# Nanobody design against a DUF2325 domain-containing protein from Bacillota

Target sequence: MSIVVIGGDHLGSIEKNLYAVGVQELTHISGRNSPAKAKLAISKKTDAVLVLTDYINHNTAAMAKNLAKAHSIPLIFAKRSWTSVAEKLKSEGIIGR

Starting nanobody, numbered sequentially along the chain: QVQLVESGGGLVQPGGSLRLSCAASRSLSSFLIMGWYRQAPGKERESVASHNGYGYIDYADSVKGRFTISRDNAKNTVYLQMNSLKPEDTAVYYCTTMDSRTFDISWGQGTQVTVSS

Computed backbone of the complex, before any changes:
Amino acid sequence: MSIVVIGGDHLGSIEKNLYAVGVQELTHISGRNSPAKAKLAISKKTDAVLVLTDYINHNTAAMAKNLAKAHSIPLIFAKRSWTSVAEKLKSEGIIGR
Amino acid sequence: QVQLVESGGGLVQPGGSLRLSCAASRSLSSFLIMGWYRQAPGKERESVASHNGYGYIDYADSVKGRFTISRDNAKNTVYLQMNSLKPEDTAVYYCTTMDSRTFDISWGQGTQVTVSS
Repeated sequence: MSIVVIGGDHLGSIEKNLYAVGVQELTHISGRNSPAKAKLAISKKTDAVLVLTDYINHNTAAMAKNLAKAHSIPLIFAKRSWTSVAEKLKSEGIIGR
Repeated sequence: QVQLVESGGGLVQPGGSLRLSCAASRSLSSFLIMGWYRQAPGKERESVASHNGYGYIDYADSVKGRFTISRDNAKNTVYLQMNSLKPEDTAVYYCTTMDSRTFDISWGQGTQVTVSS
């Protein structure tokens, strides 16, 4: 499973927990990076795009939405906490329970 | 559906100021992100300022220190205070939002800002 995470300065415990639930490839793009980095990271092999809402601007969020739609990839918005991320990923069927 | 109505554009001399307003048809708490974009003739539309619901504010480098985004939740209105205006700021300015539940993006019709002597 390949996930692109956009937003936040760092993932903290979210990174370890994502690997623990079956993520094999994880790319993190901070909320300060340009939309061009999001374009390069998101591909047909990406299984989900996760946007962390705490430190995201409109342009980056809009680009993530447009790219996920163009590739037919699930787009998930969550707060930067494992509780929020896990709940959203489960509700979208990305991770099992 | 969200309606966004911009106002406050006009003609101003270099060094002048304008305040743009964007009245929303819904509570501002229903938006994940609000922002201002601009488009000059023959150029791509570019982000100017962004304000998310958690207090994170971002500006384009070209407007930092001159422009300020703010909001008035009681009036469902987002503002762009534009100071020290330059001819390069001449554009149609658009208000935009992203819904906090559906992530639908809405746009206003735009307001013209012209900076010229």

All structures and changes in binding here are computational predictions, and none has been checked by experiment.

## Round 1

The binder takes threonine in place of Ser50, histidine in place of Tyr54 and valine in place of Tyr56, all in CDR2. Ser50 hydrogen-bonds to the target's His58 backbone, while the tyrosines rest against target Thr53 and Lys79, and Tyr55 and Ile56, respectively.

The set is computed to be strongly unfavorable. No reliable pose emerges, so the cause is unclear, and the starting design remains the parent sequence.

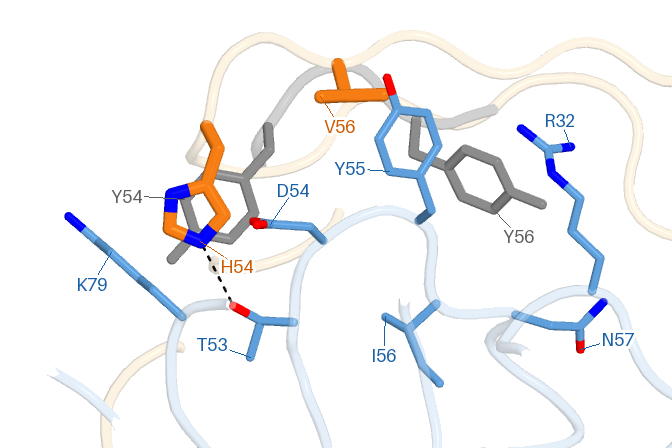
Histidine in place of Tyr54 and valine in place of Tyr56 near target Thr53, Tyr55 and Lys79, with old side chains gray, new ones orange and target residues blue. In every panel, a dashed line is a polar contact in that particular model; the text counts only contacts that most of the models share.

## Round 2

Asparagine goes in place of binder Tyr54, which packs against target Thr53 and Lys79. Histidine goes in place of CDR3's Phe103, which leans on target Phe77 and hydrogen-bonds through its backbone to Lys65.

This pair is computed to be strongly favorable and becomes the parent sequence. Asn54 bonds to the target's Asp54 backbone as binder Asn52 lets go of it, and His103 keeps both of phenylalanine's contacts. A small amide may suit this loop's exposed backbone better than a bulky ring, though either substitution could drive the gain.

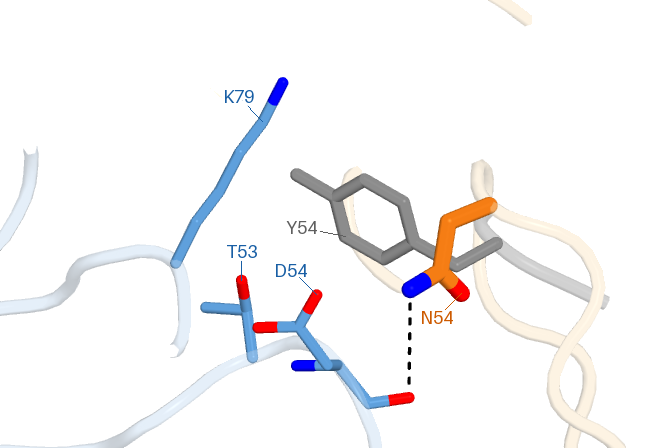
Asparagine in place of Tyr54, with target Thr53, Asp54 and Lys79.

## Round 3

Next come tyrosine in place of Leu32 (CDR1), asparagine in place of Tyr56 and glutamate in place of Asp104 (CDR3). On the target, Leu32 touches Thr53 and Phe77, Tyr56 touches Tyr55 and Ile56, and Asp104 forms a salt bridge with Lys65.

The computed effect is very unfavorable, and the model cannot place the binder with confidence. Glutamate preserves the charge, so disturbed packing is a plausible but untested explanation.

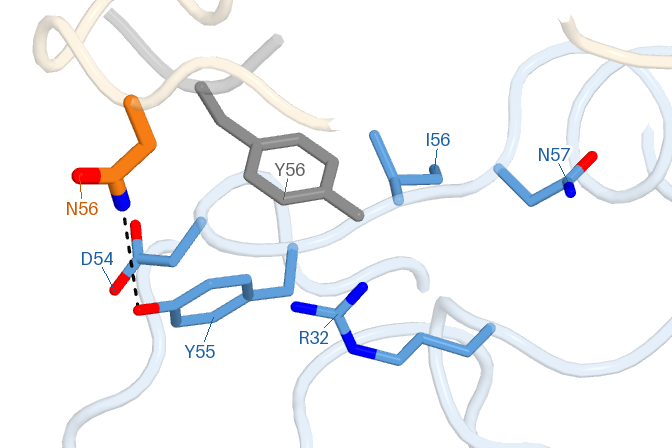
Asparagine in place of Tyr56, near target Tyr55 and Ile56.

## Round 4

The binder receives arginine in place of both Asn54 and Tyr56, and aspartate in place of CDR3's Thr97. Asn54 bonds to the target's Asp54 backbone, Tyr56 lies against target Tyr55 and Ile56, and Thr97 grazes target His58.

Together they are computed to be highly unfavorable. Arg56 gains a salt bridge to target Asp9 but sits near target Arg32, while Arg54 approaches target Lys79. Charge repulsion may contribute, as may lost framework contacts with target Asn59.

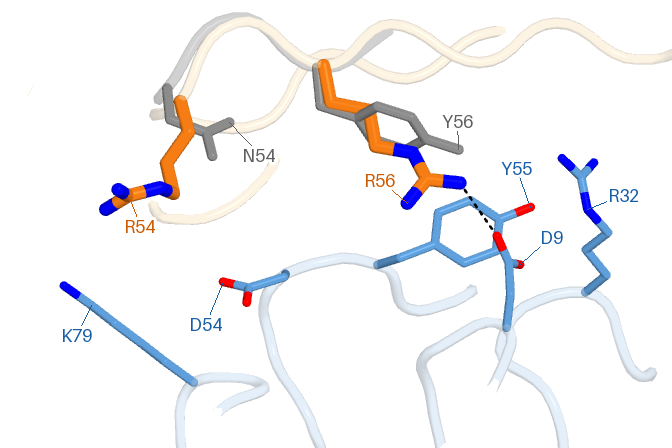
Arginines in place of Asn54 and Tyr56 near target Asp9, Arg32 and Lys79, with the old binder overlaid on the new pose.

## Round 5

This round puts tyrosine in place of Asn52 (CDR2), tryptophan in place of Tyr56 and threonine in place of Ile105 (CDR3). Asn52 bonds to the target backbone at Thr53 and Ile56, Tyr56 contacts target Tyr55 and Ile56, and Ile105 covers target Ala62.

The combination is computed to be sharply unfavorable and gives no dependable pose. A tyrosine ring cannot mimic asparagine's amide bonding, which may be part of the trouble.

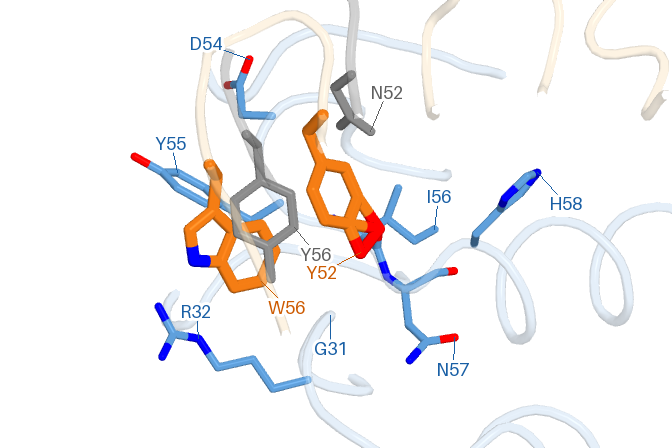
Tyrosine in place of Asn52 and tryptophan in place of Tyr56, beside target Asp54 through His58.

## Round 6

Here the binder has proline in place of Leu32, serine in place of Tyr56 and glutamine in place of CDR2's Asp58. The first two originals pack against target Thr53, Phe77, Tyr55 and Ile56, and Asp58 hydrogen-bonds to target Asn57.

The result is computed to be strongly unfavorable. The pose shifts, Pro32 makes no lasting contact, and Ser56 and Gln58 both meet target Tyr55. Binder Ile33 leaves target Asn57 and His58, suggesting the new contacts compensate poorly for that central grip.

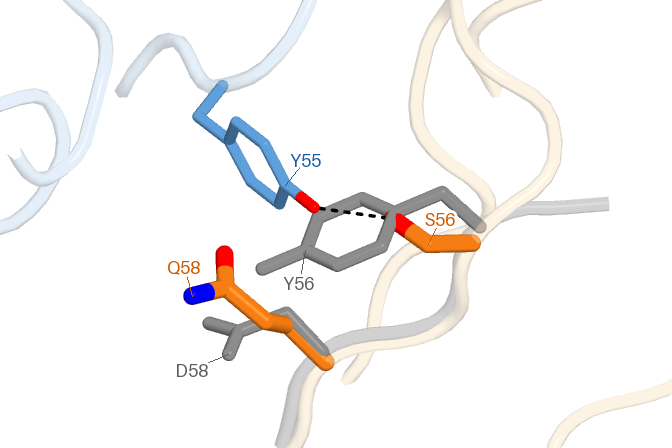
Serine in place of Tyr56 and glutamine in place of Asp58 by target Tyr55, with the old binder overlaid on the new pose.

## Round 7

The substitutions are arginine in place of Leu32, glycine in place of Tyr56 and phenylalanine in place of CDR3's Thr96. Leu32 and Tyr56 pack against target Thr53, Phe77, Tyr55 and Ile56, while Thr96 hydrogen-bonds to target His58.

With no credible pose, the variant is computed to be very unfavorable. Glycine removes a packing surface and phenylalanine removes a hydroxyl, and either could matter.

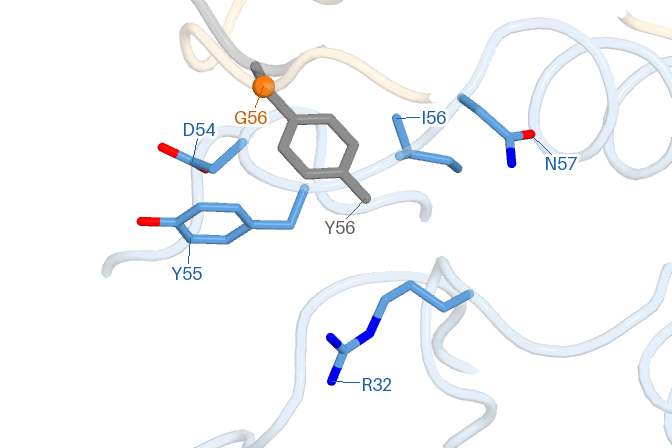
Glycine in place of Tyr56 near target Tyr55 and Ile56, with the variant overlaid on the earlier pose.

## Round 8

Serine goes in place of Asp58, lysine in place of Thr96 and tyrosine in place of His103. Their respective target partners are Asn57, His58, and Lys65 with Phe77.

These are computed to be strongly unfavorable, and the binder's position is uncertain. Altering two hydrogen-bonding side chains at once may be too disruptive.

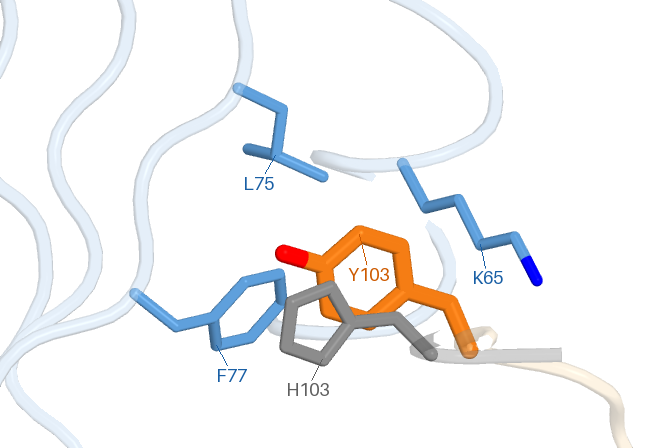
Tyrosine in place of His103, with target Lys65, Leu75 and Phe77.

## Round 9

The binder gets threonine in place of CDR1's Ile33, arginine in place of Tyr56 and serine in place of Thr97. On the target, Ile33 packs against Asn57 and His58, Tyr56 against Tyr55 and Ile56, and Thr97 only brushes His58.

This set is computed to be favorable and becomes the parent sequence. Thr33 keeps isoleucine's contacts, reaches target Ile56 and hydrogen-bonds to target His58, although framework Tyr37 loses its bonds to His58 and the Asn59 backbone. Arg56 lies on target Tyr55 and bonds to its backbone, while Ser97 stays peripheral.

Threonine's branched shape and hydroxyl plausibly suit this partly polar patch, but no substitution is isolated. Arg56 also appears in round 4, so its value may depend on its neighbors.

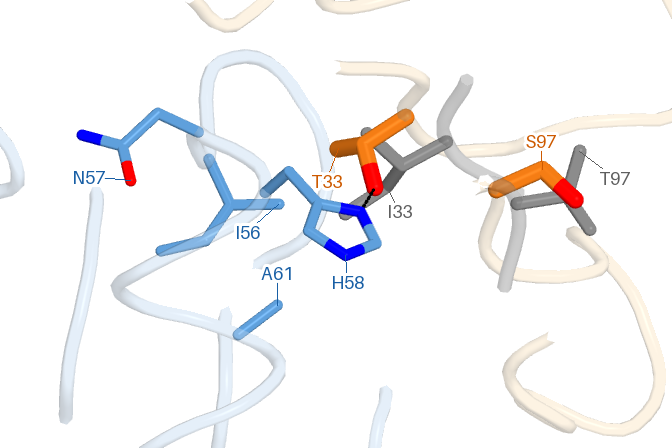
Threonine in place of Ile33 and serine in place of Thr97, with target Ile56, Asn57, His58 and Ala61.

## Round 10

Now come aspartate in place of Ser30 (CDR1), threonine in place of Ile57 (CDR2) and arginine in place of Asp104. Binder Ser30 and Ile57 make no stable contact, and Asp104 now only skims target Lys65.

The change is computed to be about neutral, leaving the parent sequence unchanged. The new residues are equally detached, which may explain why even a charge reversal is tolerated.

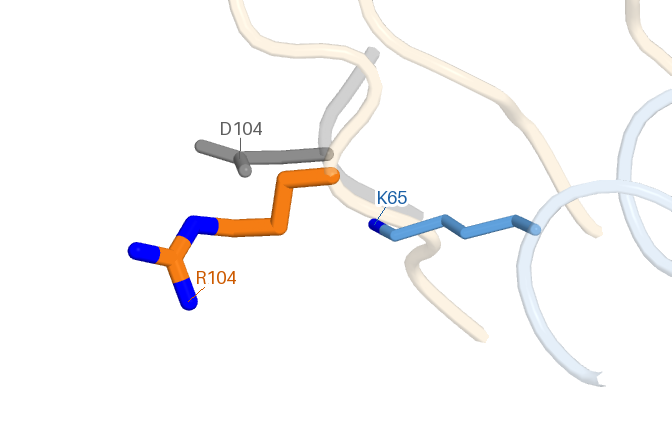
Arginine in place of Asp104, near target Lys65.

## Round 11

This variant carries valine in place of Asn52, glutamine in place of Asp104 and glutamate in place of Ile105. Asn52 bonds to the target's Thr53 and Ile56 backbone, Asp104 hardly reaches target Lys65, and Ile105 rests on target Ala62.

It is computed to be highly unfavorable, with no trustworthy pose. Since position 104 tolerates arginine, the likelier costs are the lost amide and a charge facing the nonpolar alanine.

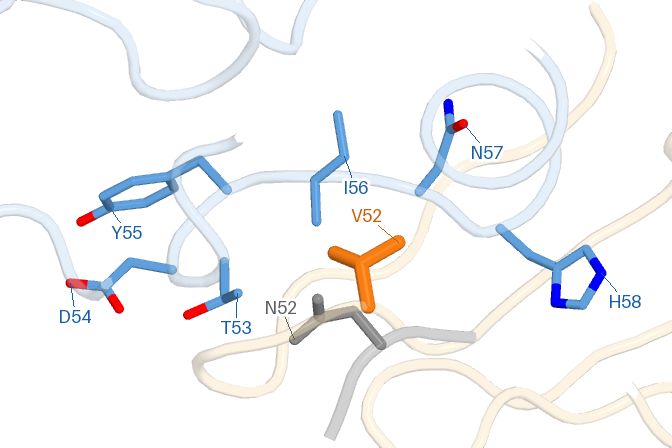
Valine in place of Asn52, beside target Thr53 through His58.

## Round 12

Histidine goes in place of Thr33, aspartate in place of Asn52 and isoleucine in place of Arg56. The originals hydrogen-bond to target His58, the Thr53 and Ile56 backbone, and the Tyr55 backbone, respectively.

The computed outcome is strongly unfavorable. In a shifted pose, His33 moves to target Thr53, and the other two scarcely touch the target. Unlike asparagine, aspartate's side chain cannot donate a hydrogen bond, which may weaken the hold on this loop.

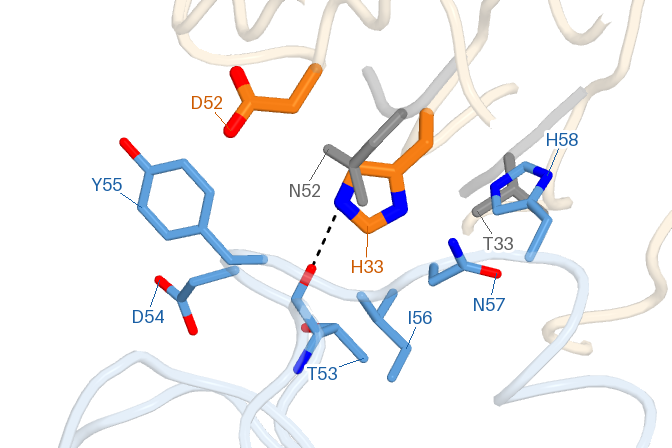
Histidine in place of Thr33 and aspartate in place of Asn52, beside target Thr53 through His58.

## Round 13

The binder takes serine in place of Leu32, glycine in place of Ser50 and glutamine in place of Asn52. Leu32 contacts target Thr53, Ile56 and Phe77, while Ser50 and Asn52 bond to the target backbone at His58, Thr53 and Ile56.

This too is computed to be very unfavorable, and the pose moves. Ser32 and Gly50 largely disengage, and Gln52 keeps only the bond to Ile56. Side-chain length seems to matter here, and a new salt bridge from binder Arg56 to target Asp9 does not compensate.

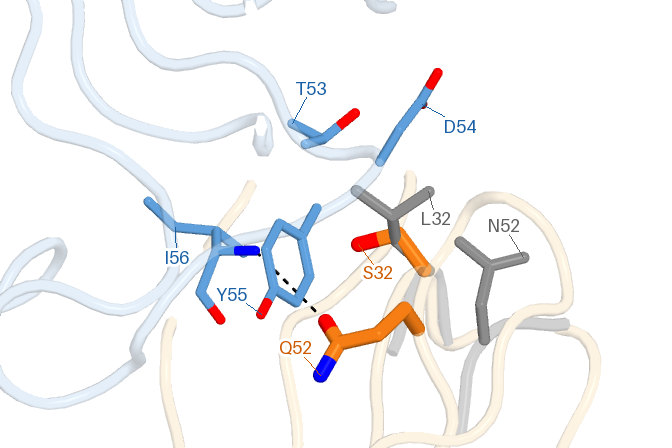
Glutamine in place of Asn52 and serine in place of Leu32 near target Thr53 through Ile56, with the old binder overlaid on the new pose.

## Round 14

This round tries serine in place of Thr33, methionine in place of Arg56 and valine in place of Asp58. Thr33 contacts target Ile56, Asn57 and His58, Arg56 holds target Tyr55, and Asp58 touches target Asn57.

The trio is computed to be strongly unfavorable. Ser33 keeps the hydrogen bond without the packing, Met56 keeps the packing without the hydrogen bond, and Val58 loses contact. Binder Ser50 and Asn52 each drop a bond to the target backbone, suggesting that these contacts support one another.

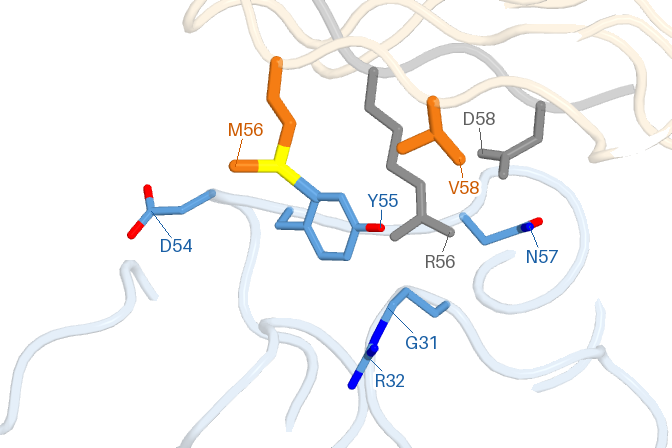
Methionine in place of Arg56 and valine in place of Asp58, near target Tyr55 and Asn57.

## Round 15

Aspartate in place of Ser30 and arginine in place of Asp104 return, now with isoleucine in place of CDR2's Gly53. Of the originals, only Asp104 reaches the target, faintly, at Lys65.

The set is computed to be favorable and becomes the parent sequence. The new residues add no contacts that explain this. Ile53 might steady CDR2, but round 10 also changes binder position 57, so the comparison does not isolate it.

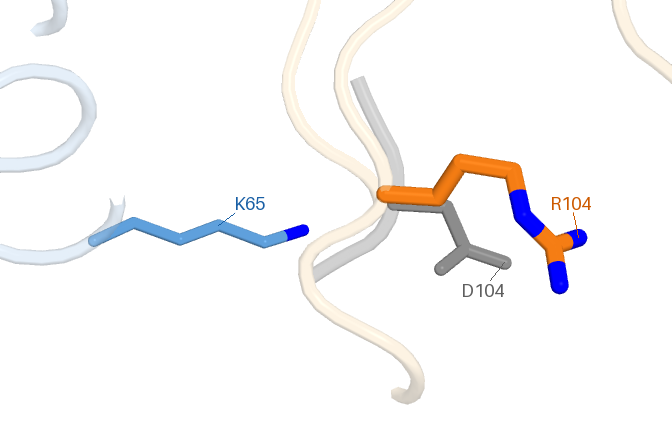
Arginine in place of Asp104, alongside target Lys65.

## Round 16

Valine goes in place of Thr33, which hydrogen-bonds to target His58, and phenylalanine in place of His103, which contacts target Lys65 and Phe77.

The pair is computed to be strongly unfavorable. The binder docks differently, with Val33 against target Met1 and Asp47, and Phe103 among hydrophobic target residues including Ile3, Leu18 and Ile76. Phe103 occupies the original site in the starting design, so it is unlikely to explain the move alone. Losing both polar groups may let a greasier site compete.

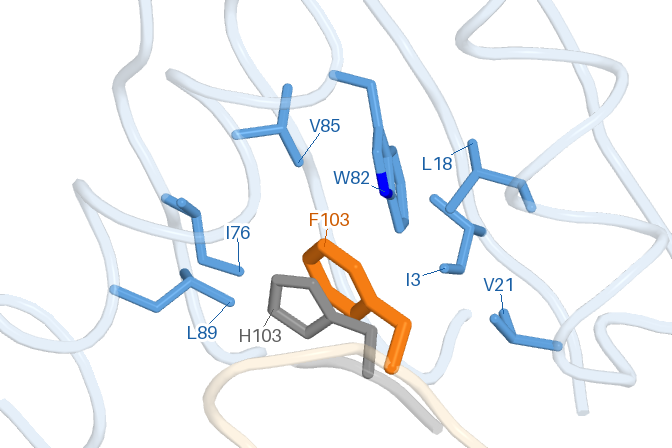
Phenylalanine in place of His103 among target Ile3, Leu18, Ile76, Val85 and Leu89, with the old binder overlaid on the new pose.

## The resulting design

The best design comes from round 15 and combines the substitutions of rounds 2, 9 and 15. It is computed to be far more favorable than the start, with a confidently modelled interface.

Final sequence: QVQLVESGGGLVQPGGSLRLSCAASRSLSDFLTMGWYRQAPGKERESVASHNINGRIDYADSVKGRFTISRDNAKNTVYLQMNSLKPEDTAVYYCTSMDSRTHRISWGQGTQVTVSS

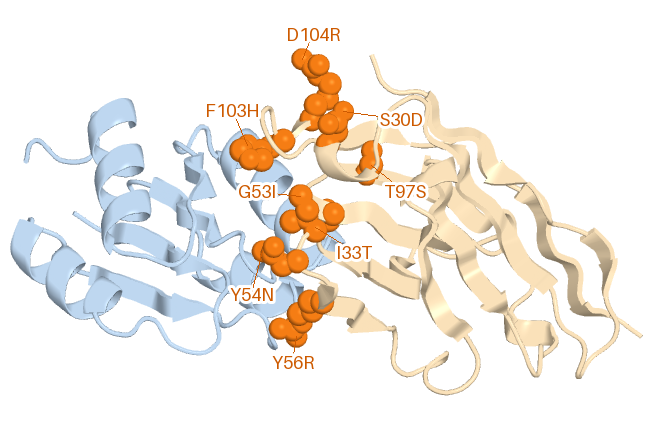
The final complex, with the target pale blue, the binder pale orange and side chains that differ from the start as orange spheres.

## What the predictions favor

The target's Thr53 to Asn57 loop appears to want compact polar partners. Binder Asn52 and Asn54 bond to its backbone, Asp58 meets target Asn57, and Arg56 lies along target Tyr55. At the adjoining helix, the binder's hydroxyl-bearing Thr33, Ser50 and Thr96 hold target His58, while framework Tyr37 and Ser47 meet target Asn59.

Nonpolar packing completes the site, with binder Leu32 on target Thr53 and Ile56, Met98 on Ala61 and Phe77, and Ile105 on Ala62. Binder His103 supplies a polar ring against target Phe77 and a backbone bond to Lys65. Binder positions 30, 53, 57, 97 and 104 make little contact and look more permissive.

The predictions argue against replacing binder Leu32, Ser50, Asn52, Asp58, Thr96 or Ile105, although each is only tested alongside other substitutions. They also caution against positive charge at binder position 54, near target Lys79, and against making positions 33 and 103 hydrophobic together. Overall, they favor side chains that both fit closely and hydrogen-bond while preserving the pose.